# Fitting an antibody to a mixed hydrophobic and charged surface

A site that mixes oily side chains with charges and exposed backbone poses a difficult chemical problem. Covering the hydrophobic parts is favorable, but each polar group buried along the way gives up water and needs a partner in return. Our target, a DUF6894 domain-containing protein from Bradyrhizobium, offers such a site, assembled from strands, helix and loops. The binder is an antibody Fv. All structures and outcomes here are model predictions, and experiments might show something different.

Target sequence: MATRYYFDIRNGEELYADRQGIELRDEETAAHEAMQSLLSMANDNPPLDKHNSLAFEVRTDQGPLFQVSLNRGITRR

Starting design: VH: EVQLVESGGGLVQPGGSLRLSCAASGFSIFFAGMNWVRQAPGKGLEWVSWITAFNGDTYYADSVKGRFTISRDNAKNSLSLQMNSLRDEDTAVYYCAKDPYSEISRAMAVWGQGTTVTVSS VL: DIQMTQSPSSVSASVGDRVTITCRASQGISNPLAWYQQKPGKAPKFLIYAASRLASGVPSRFSGSGSGTDFTLTISSLQPEDFATYYCLQSYSNLLTFGGGTKVEIK

The predicted pose of the binder on its target:
């Protein structure tokens, strides 16, 4: 049973809605795809450094499910 | 192992139509920007069309705008190029190419081996 | 449209030579510029993205630099397998444009 997942992109305060969505086997698959896409986006240049965080807000026709995010920072030791 | 395989090329008369297909494996086409690029015999590379990841917004070179339509089928994991009103100058090898993860990403570009379109009387 | 002017159109070089290829954009682009290598009868091979970042598996003798309008691909010590045609691609705009190509030939 496939479910349609929508991958809205959060870049700082801006949200870019996914109007299409894609049918995926399960929630674990959706989370994996979102993380892979997020890592690829974070590796590119430019302008990835305009905001401290980048995320997918994943939803279905039933509403929001979860968020996959990447936060960047330097912690000195 | 990301792979792209083009098909649907052939010989066609001017004014005719062809539909090219590109079968994708090893990734979900929904998450990748996809392109058609062509190369006429003895010439350089010419970008033809792009469909964005996620929302699937489409863009075309001026030379093909209004005649060619890029589309994808996420269920079949395939990219298509519908080519109408073909002209002699459309003769080329056509490549599909993966440009993954939106306009801000260029992490990996994977190319198919190409399919040949010949437009001749 | 953003035009990419690539030069030289060809260069004759020997194994071990340093080869420099340039692309110039008709207007300022940030750095979404890629470089490709193509051998006869083969699909293009992805070399460099974001003007200066090497694609996976590309030898370190390849390097890219530049921003704005002027971009350079350098091969620090030419190897026999590097004789090919090289193309730049701008992806700053939604209408992508290749340079005209530079053929690197054996001297």
């Amino acid at each position: 049973m496939a479910t349609r997942y929508y991958f809205d992109i959060r870049n700082g305060e801006e949200l870019y809605a996914d109007r299409q969505g894609i049918e995926l086997r399960d929630e674990e698959t959706a989370a994996h795809e979102a993380m892979q896409s997020l890592l690829s986006m974070a590796n590119d240049n430019p302008p990835l450094d305009k905001h401290n965080s980048l995320a997918f807000e994943v939803r279905t026709d039933q509403g929001p499910l979860f968020q996959v995010s990447l936060n960047r920072g330097i912690t000195r030791r | 192992e990301v792979q792209l395989v083009e098909s649907g090329g052939g010989l066609v008369q001017p004014g005719g139509s062809l539909r090219l297909s590109c079968a994708a494996s090893g990734f979900s086409i929904f998450f990748a920007g996809m392109n058609w690029v062509r190369q006429a015999p003895g010439k350089g590379l010419e970008w033809v069309s792009w469909i964005t990841a996620f929302n699937g917004d489409t863009y075309y070179a001026d030379s093909v705008k209004g005649r060619f339509t890029i589309s994808r089928d996420n269920a079949k994991n395939s990219l298509s190029l519908q080519m109408n009103s073909l002209r002699d100058e459309d003769t080329a090898v056509y490549y599909c190419a993966k440009d993954p993860y939106s306009e801000i990403s260029r992490a990996m570009a994977v190319w198919g081996q190409g399919t040949t379109v010949t437009v001749s009387s | 449209d953003i035009q990419m002017t690539q030069s030289p159109s060809s260069v004759s070089a020997s194994v071990g030579d340093r080869v420099t290829i340039t692309c110039r954009a008709s207007q300022g682009i940030s750095n979404p510029l890629a470089w490709y290598q193509q051998k006869p009868g083969k699909a293009p091979k992805f070399l460099i993205y974001a003007a200066s970042r090497l694609a996976s598996g590309v030898p370190s003798r390849f390097s890219g630099s530049g921003s704005g309008t002027d971009f350079t691909l350098t091969i620090s010590s030419l190897q026999p397998e590097d004789f090919a045609t090289y193309y730049c691609l701008q992806s700053y705009s939604n209408l992508l444009t290749f340079g005209g190509g530079t053929k690197v030939e054996i001297k």

Binder residues carry the prefix H: for the heavy chain or L: for the light chain, and target residues have no prefix. Numbering runs sequentially along each chain, without an antibody numbering scheme.

In the starting design, H:Phe30 of CDR-H1 lies along Gln20, Gly21 and Ile22, while H:Phe31 rests against Phe7 and Glu33. In CDR-H2, H:Phe54 meets the target's strands, H:Asn55 hydrogen bonds to loop backbone, and H:Asp57 forms a salt bridge with Arg19. H:Tyr101 of CDR-H3 leans on Ser37 and Ser40, and L:Arg53 reaches the backbone of Asn43.

## The strand patch and the rim of the site

Against the starting design, the first candidate, H:Phe54Asp/H:Ser105Phe, likely loses heavily on predicted binding. H:Phe54 sits against Phe7, Ile9 and Phe56, a hydrophobic patch on the strands, whereas H:Ser105 in CDR-H3 only grazes Asp44. The variant cannot be placed reliably on the target, so its new contacts are unknown. Aspartate would bring a strongly hydrated charge to an oily surface, which makes it the likelier cause, though the two substitutions are not tested separately.

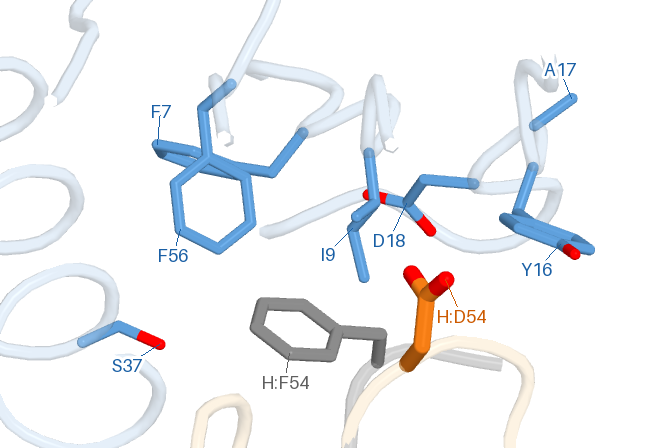
H:Phe54Asp near Phe7, Ile9 and Phe56, with the variant laid onto the earlier pose, the old side chain gray, the new one orange and target residues blue. Dashes in these pictures mark polar contacts in a single prediction; a bond that most other predictions lack is treated as absent in the text.

The binder with H:Thr58Pro/L:Arg53Lys is predicted to roughly match the best design so far, which is still the start. Position H:58 in CDR-H2 makes no lasting target contact as either threonine or proline. In CDR-L2, the shorter lysine keeps the positive charge but loses arginine's hydrogen bond to the Asn43 backbone. That bond appears to contribute little, as is common where water can easily take a partner's place. Neither substitution is kept.

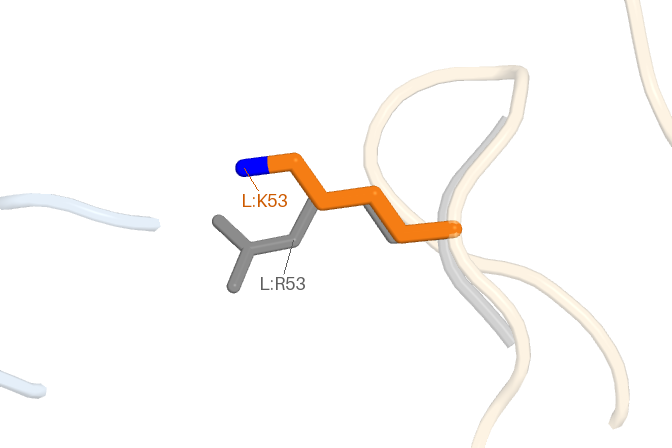
L:Arg53Lys, with the old binder laid onto the new pose and no target residue close enough to draw.

Were the binder to take on H:Ser105Tyr, the expected result would be essentially no change in binding. Where serine only brushes Asp44, tyrosine lies against Pro46 and Pro47, and proline rings are good partners for an aromatic face. The pose also shifts, so that H:Phe54 gains contact with Asp18 while the framework residue H:Asn74 leaves Ile22. These gains and losses may cancel, and the starting design stays.

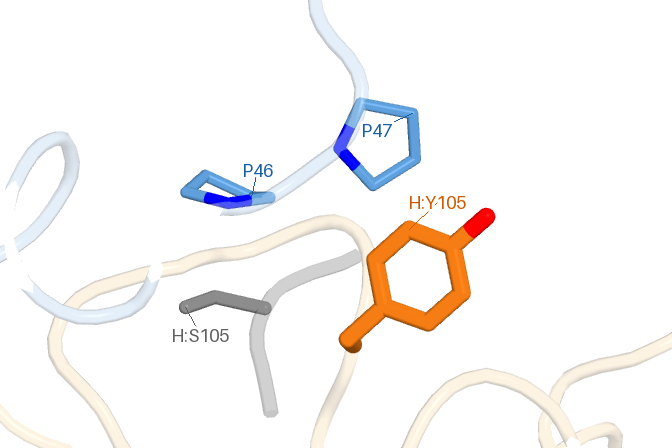
H:Ser105Tyr beside Pro46 and Pro47, with the old binder laid onto the new pose.

## The target loop from Ala17 to Gly21

Against the best design so far, H:Phe30Asn is predicted to lose on binding by a wide margin. The phenylalanine ring covers Gln20, Gly21 and Ile22, and with asparagine there is no dependable model of the complex. Glycine has no side chain, so it leaves backbone open for a flat ring to lie on. A small polar amide probably cannot supply that cover. Since this is a lone substitution, the loss belongs to H:30, and phenylalanine stays.

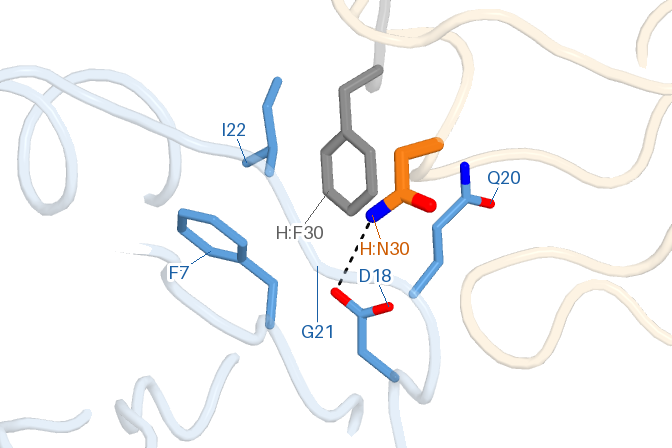
H:Phe30Asn with Gln20, Gly21 and Ile22, and Phe7 and Asp18 nearby.

The candidate with H:Asn55Asp/L:Ser30Gly underperforms the best design so far in modelled binding and is set aside. H:Asn55 hydrogen bonds to the backbone of Ala17 and Arg19 and rests against Arg19, while L:Ser30 in CDR-L1 has no steady partner. The variant's pose is uncertain. Aspartate has nearly the shape of asparagine, but its charged side chain cannot donate a hydrogen bond to a backbone carbonyl, which is a plausible reason for the loss.

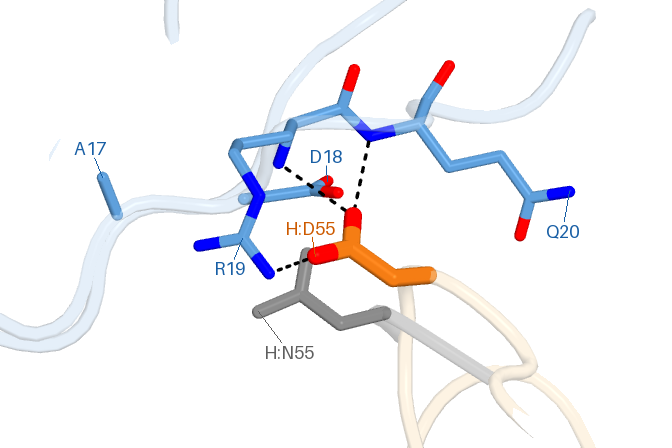
H:Asn55Asp beside the loop of Ala17, Asp18, Arg19 and Gln20.

Were the binder to take on H:Asn55Asp/H:Ile104Phe, the predicted result would be a loss of binding. H:Ile104 in CDR-H3 makes only glancing contact with Met41, Asp44 and Leu48, and the new complex is too uncertain to show what phenylalanine does there. Two losing candidates now share H:Asn55Asp, which strengthens the case against it without isolating it. The nearby positive charge of Arg19 is apparently not enough to make an acid welcome, perhaps because H:Asp57 already pairs with it and Asp18 lies close. The start remains the best design so far.

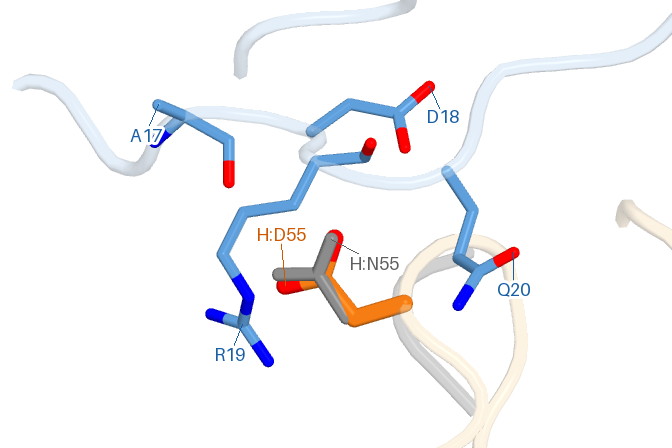
H:Asn55Asp near Ala17 through Gln20, with the variant laid onto the earlier pose.

## Around Glu33 and Asp44

Against the best design so far, H:Ser28Arg likely wins on predicted binding. Serine at this CDR-H1 position scarcely reaches Ile22 and Glu33. Arginine lays its long side chain against Leu24 and Glu33 and forms a salt bridge with that helical glutamate. Reach and complementary charge together seem to explain the gain, and H:Arg28 is carried forward.

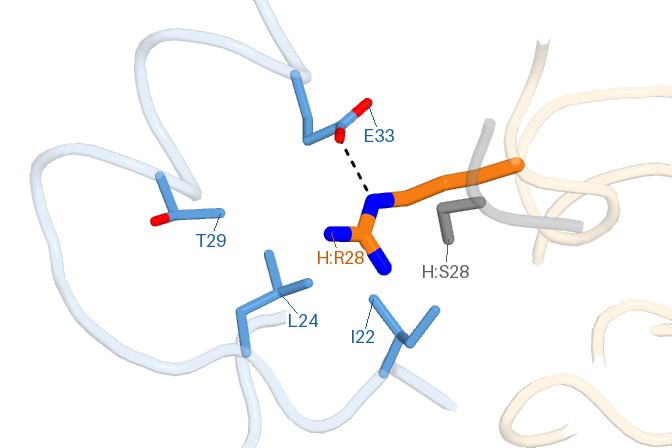
H:Ser28Arg among Ile22, Leu24, Thr29 and Glu33.

The binder with H:Asp99Gly/H:Pro100Met is predicted to outbind the best design so far by a large margin. The direct contacts of these CDR-H3 positions hardly change: H:99 has no steady partner before or after, and methionine rests against Asp44 as proline does. Elsewhere, H:Phe31 gains contact with Ser37 and H:Tyr101 loses contact with Ser40.

These differences do not explain so large an effect. Adding glycine and removing proline both widen the backbone's choices and may let the loop settle more comfortably, and removing an acid may help near an acidic surface. We cannot divide the credit, and both substitutions are carried forward.

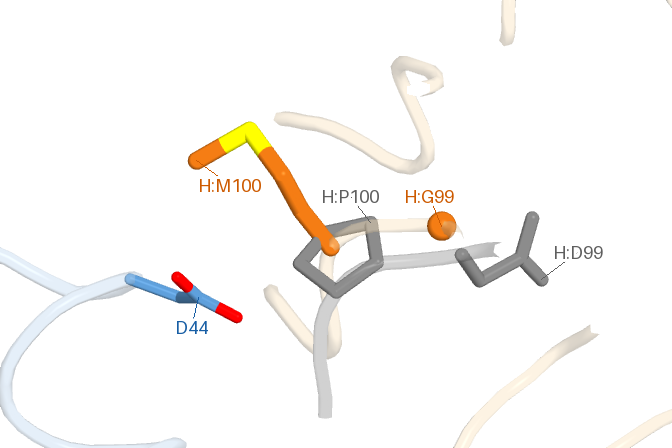
H:Asp99Gly/H:Pro100Met shown with Asp44.

## Where CDR-H1 meets strand and helix

Were the binder to take on H:Phe30Asn/L:Tyr49His, we would expect a large loss of binding. In the best design so far, H:Phe30 covers Gly21 and Ile22, and the framework residue L:Tyr49 just skims Asp44. No reliable pose emerges for the candidate, and it is dropped. H:Phe30Asn is already very costly alone in the starting design, so this result tells us little about the histidine.

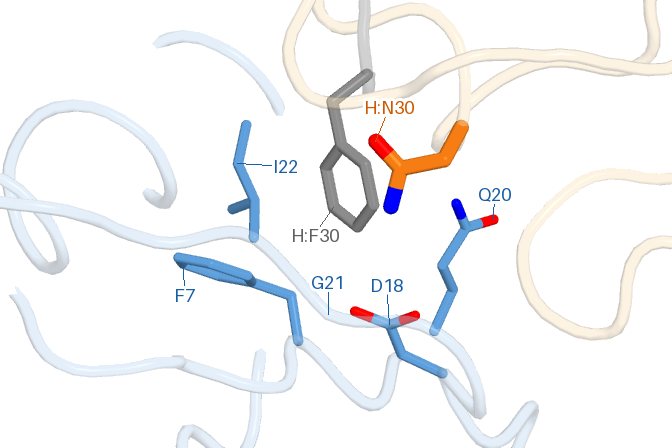
H:Phe30Asn facing Gly21 and Ile22, with Phe7, Asp18 and Gln20 also drawn.

Against the best design so far, H:Arg28Trp loses badly on computed binding. Arginine lies against Glu33 and pairs with its charge. Tryptophan touches Ile22, Leu24 and Glu33 and hydrogen bonds to the glutamate, but a neutral indole cannot form the salt bridge. Charge pairing therefore seems more valuable here than broader contact, in keeping with arginine's advantage over serine. The rigid, bulky ring may carry a further cost that the contacts do not show. Arginine stays.

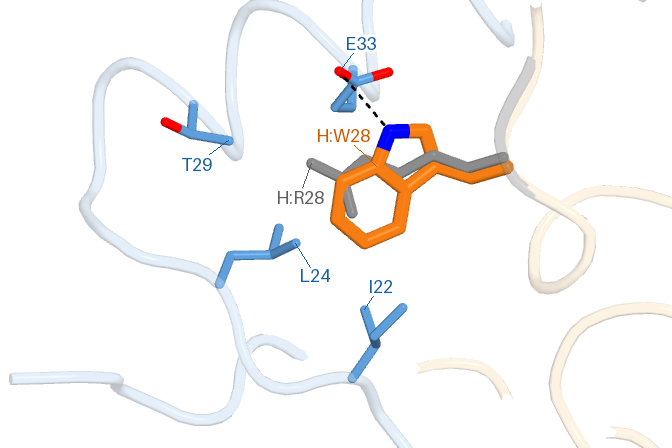
H:Arg28Trp with Ile22, Leu24, Thr29 and Glu33.

The candidate with H:Phe31Arg/L:Tyr49Asn falls far short of the best design so far in predicted binding. H:Phe31 spans strand and helix, touching Phe7, Glu33 and Ser37, while L:Tyr49 has only its faint contact with Asp44. The variant cannot be positioned with confidence. Although arginine could in principle pair with Glu33, it would also replace the aromatic neighbor of Phe7 with a charge. That is the likelier source of the loss, though the light-chain substitution may share in it. Neither is kept.

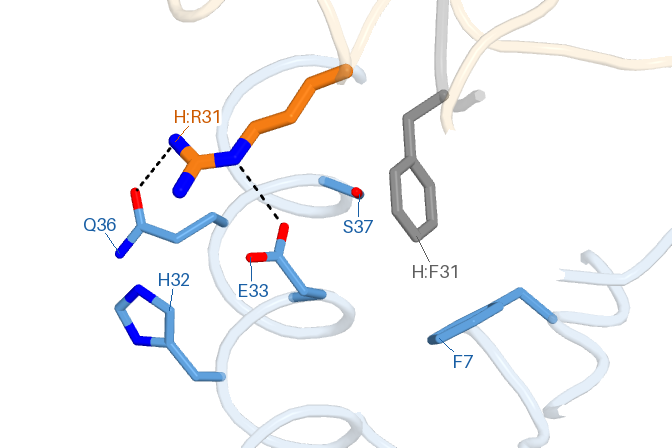
H:Phe31Arg with Phe7, His32, Glu33, Gln36 and Ser37.

## The CDR-H3 edge and the CDR-H1 rings

Were the binder to take on H:Ser105Tyr/H:Ala109Lys, the modelled result would be an improvement in binding. Neither original CDR-H3 residue holds a steady contact in the best design so far. Tyrosine now rests on Pro46 and lysine forms a salt bridge with Asp44, while H:Phe54 loses a contact with Met41. Because H:Ser105Tyr alone ties in the starting design, the salt bridge is the more attractive explanation, though the loop has changed since that comparison. Both substitutions are carried forward.

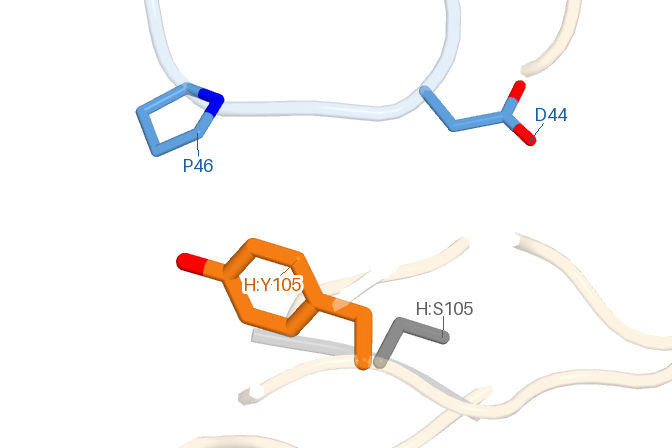
H:Ser105Tyr near Asp44 and Pro46.

Against the best design so far, H:Phe30Arg/L:Arg53Val likely suffers a large loss in predicted binding. H:Phe30 still covers Gly21 and Ile22, whereas L:Arg53 no longer has a steady partner, so suspicion falls mainly on the heavy chain. The candidate has no trustworthy pose and is not kept. Arginine is large where asparagine is small, yet candidates with either fare poorly, which suggests that this spot needs a nonpolar face and that size alone is not enough.

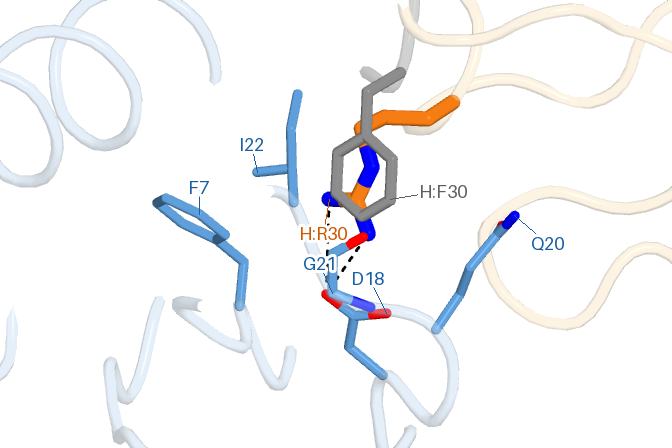
H:Phe30Arg beside Gln20, Gly21 and Ile22, with Phe7 and Asp18 nearby.

The binder with H:Tyr101Leu/H:Tyr105Asn is expected to bind about as well as the best design so far. H:Tyr101 lies against Met41 and uses its backbone to hydrogen bond with Asp44 and Asn45. Leucine keeps the Met41 contact and the bond to Asp44, though not the one to Asn45, and asparagine at H:105 gives up Pro46. Backbone bonding needs no ring, and leucine suits a methionine neighbor, which may explain the tolerance. The tie also suggests that the Pro46 contact adds little. With no gain on offer, both tyrosines stay.

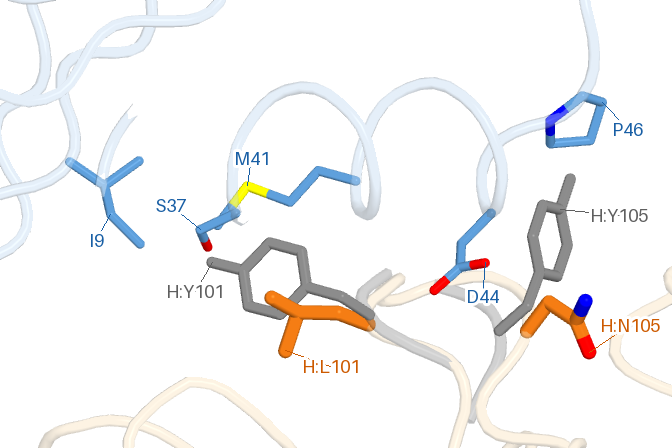
H:Tyr101Leu/H:Tyr105Asn with Ile9, Ser37, Met41, Asp44 and Pro46.

Were the binder to take on H:Phe31Asn/H:Tyr101Ile, the predicted result would be a severe loss of binding. This candidate removes both the ring that meets Phe7, Glu33 and Ser37 and the ring against Met41, and its placement is too uncertain to give new contacts. The tolerance for leucine at H:101 and the poor showing of the H:Phe31Arg candidate both point toward H:31. Still, isoleucine branches next to the backbone and could disturb the hydrogen bonds of H:101. Neither substitution is kept.

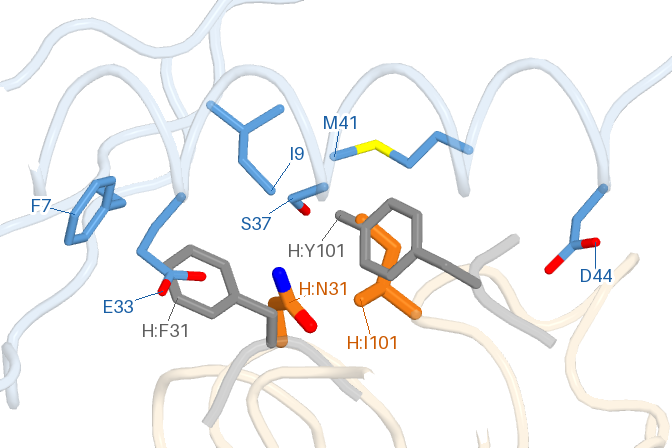
H:Phe31Asn/H:Tyr101Ile near Phe7, Glu33, Ser37, Met41 and Asp44, with the variant laid onto the earlier pose.

## The whole interface

The best design overall carries H:Ser28Arg/H:Asp99Gly/H:Pro100Met/H:Ser105Tyr/H:Ala109Lys with an unchanged light chain. It is predicted to bind far better than the start, and its interface is modelled with confidence.

Final design: VH: EVQLVESGGGLVQPGGSLRLSCAASGFRIFFAGMNWVRQAPGKGLEWVSWITAFNGDTYYADSVKGRFTISRDNAKNSLSLQMNSLRDEDTAVYYCAKGMYSEIYRAMKVWGQGTTVTVSS VL: DIQMTQSPSSVSASVGDRVTITCRASQGISNPLAWYQQKPGKAPKFLIYAASRLASGVPSRFSGSGSGTDFTLTISSLQPEDFATYYCLQSYSNLLTFGGGTKVEIK

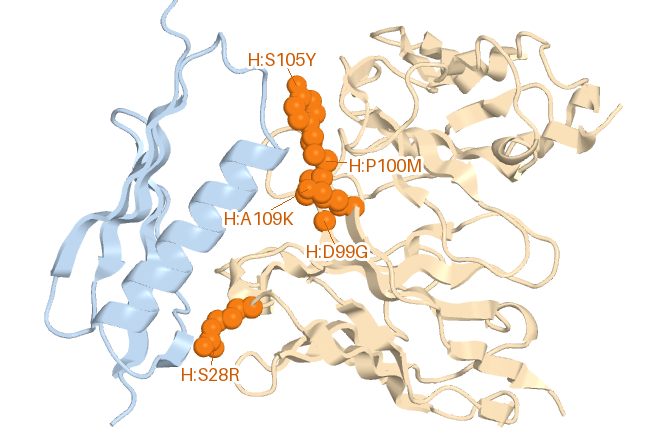
The whole final complex, with the target pale blue, the binder pale orange and the side chains that differ from the start as orange spheres.

The predictions favor a heavy-chain interface with an aromatic center: H:Phe30 over Gly21 and Ile22, H:Phe31 between Phe7 and the helix, and H:Phe54 on Phe7, Ile9 and Phe56. Beside it they favor a neutral amide at H:55 for the loop backbone, and long, positive side chains for the target's acids, with H:Arg28 at Glu33 and, less certainly, H:Lys109 at Asp44. In CDR-H3 they prefer H:Gly99 and H:Met100 as a pair, and accept tyrosine or leucine at H:101 against Met41. Positions H:58, H:105 and L:53 appear more forgiving.

The changes to avoid, on these predictions, are polar or charged replacements for the central phenylalanines, an acid at H:55, and trading the salt bridge at H:28 for a bulky neutral ring.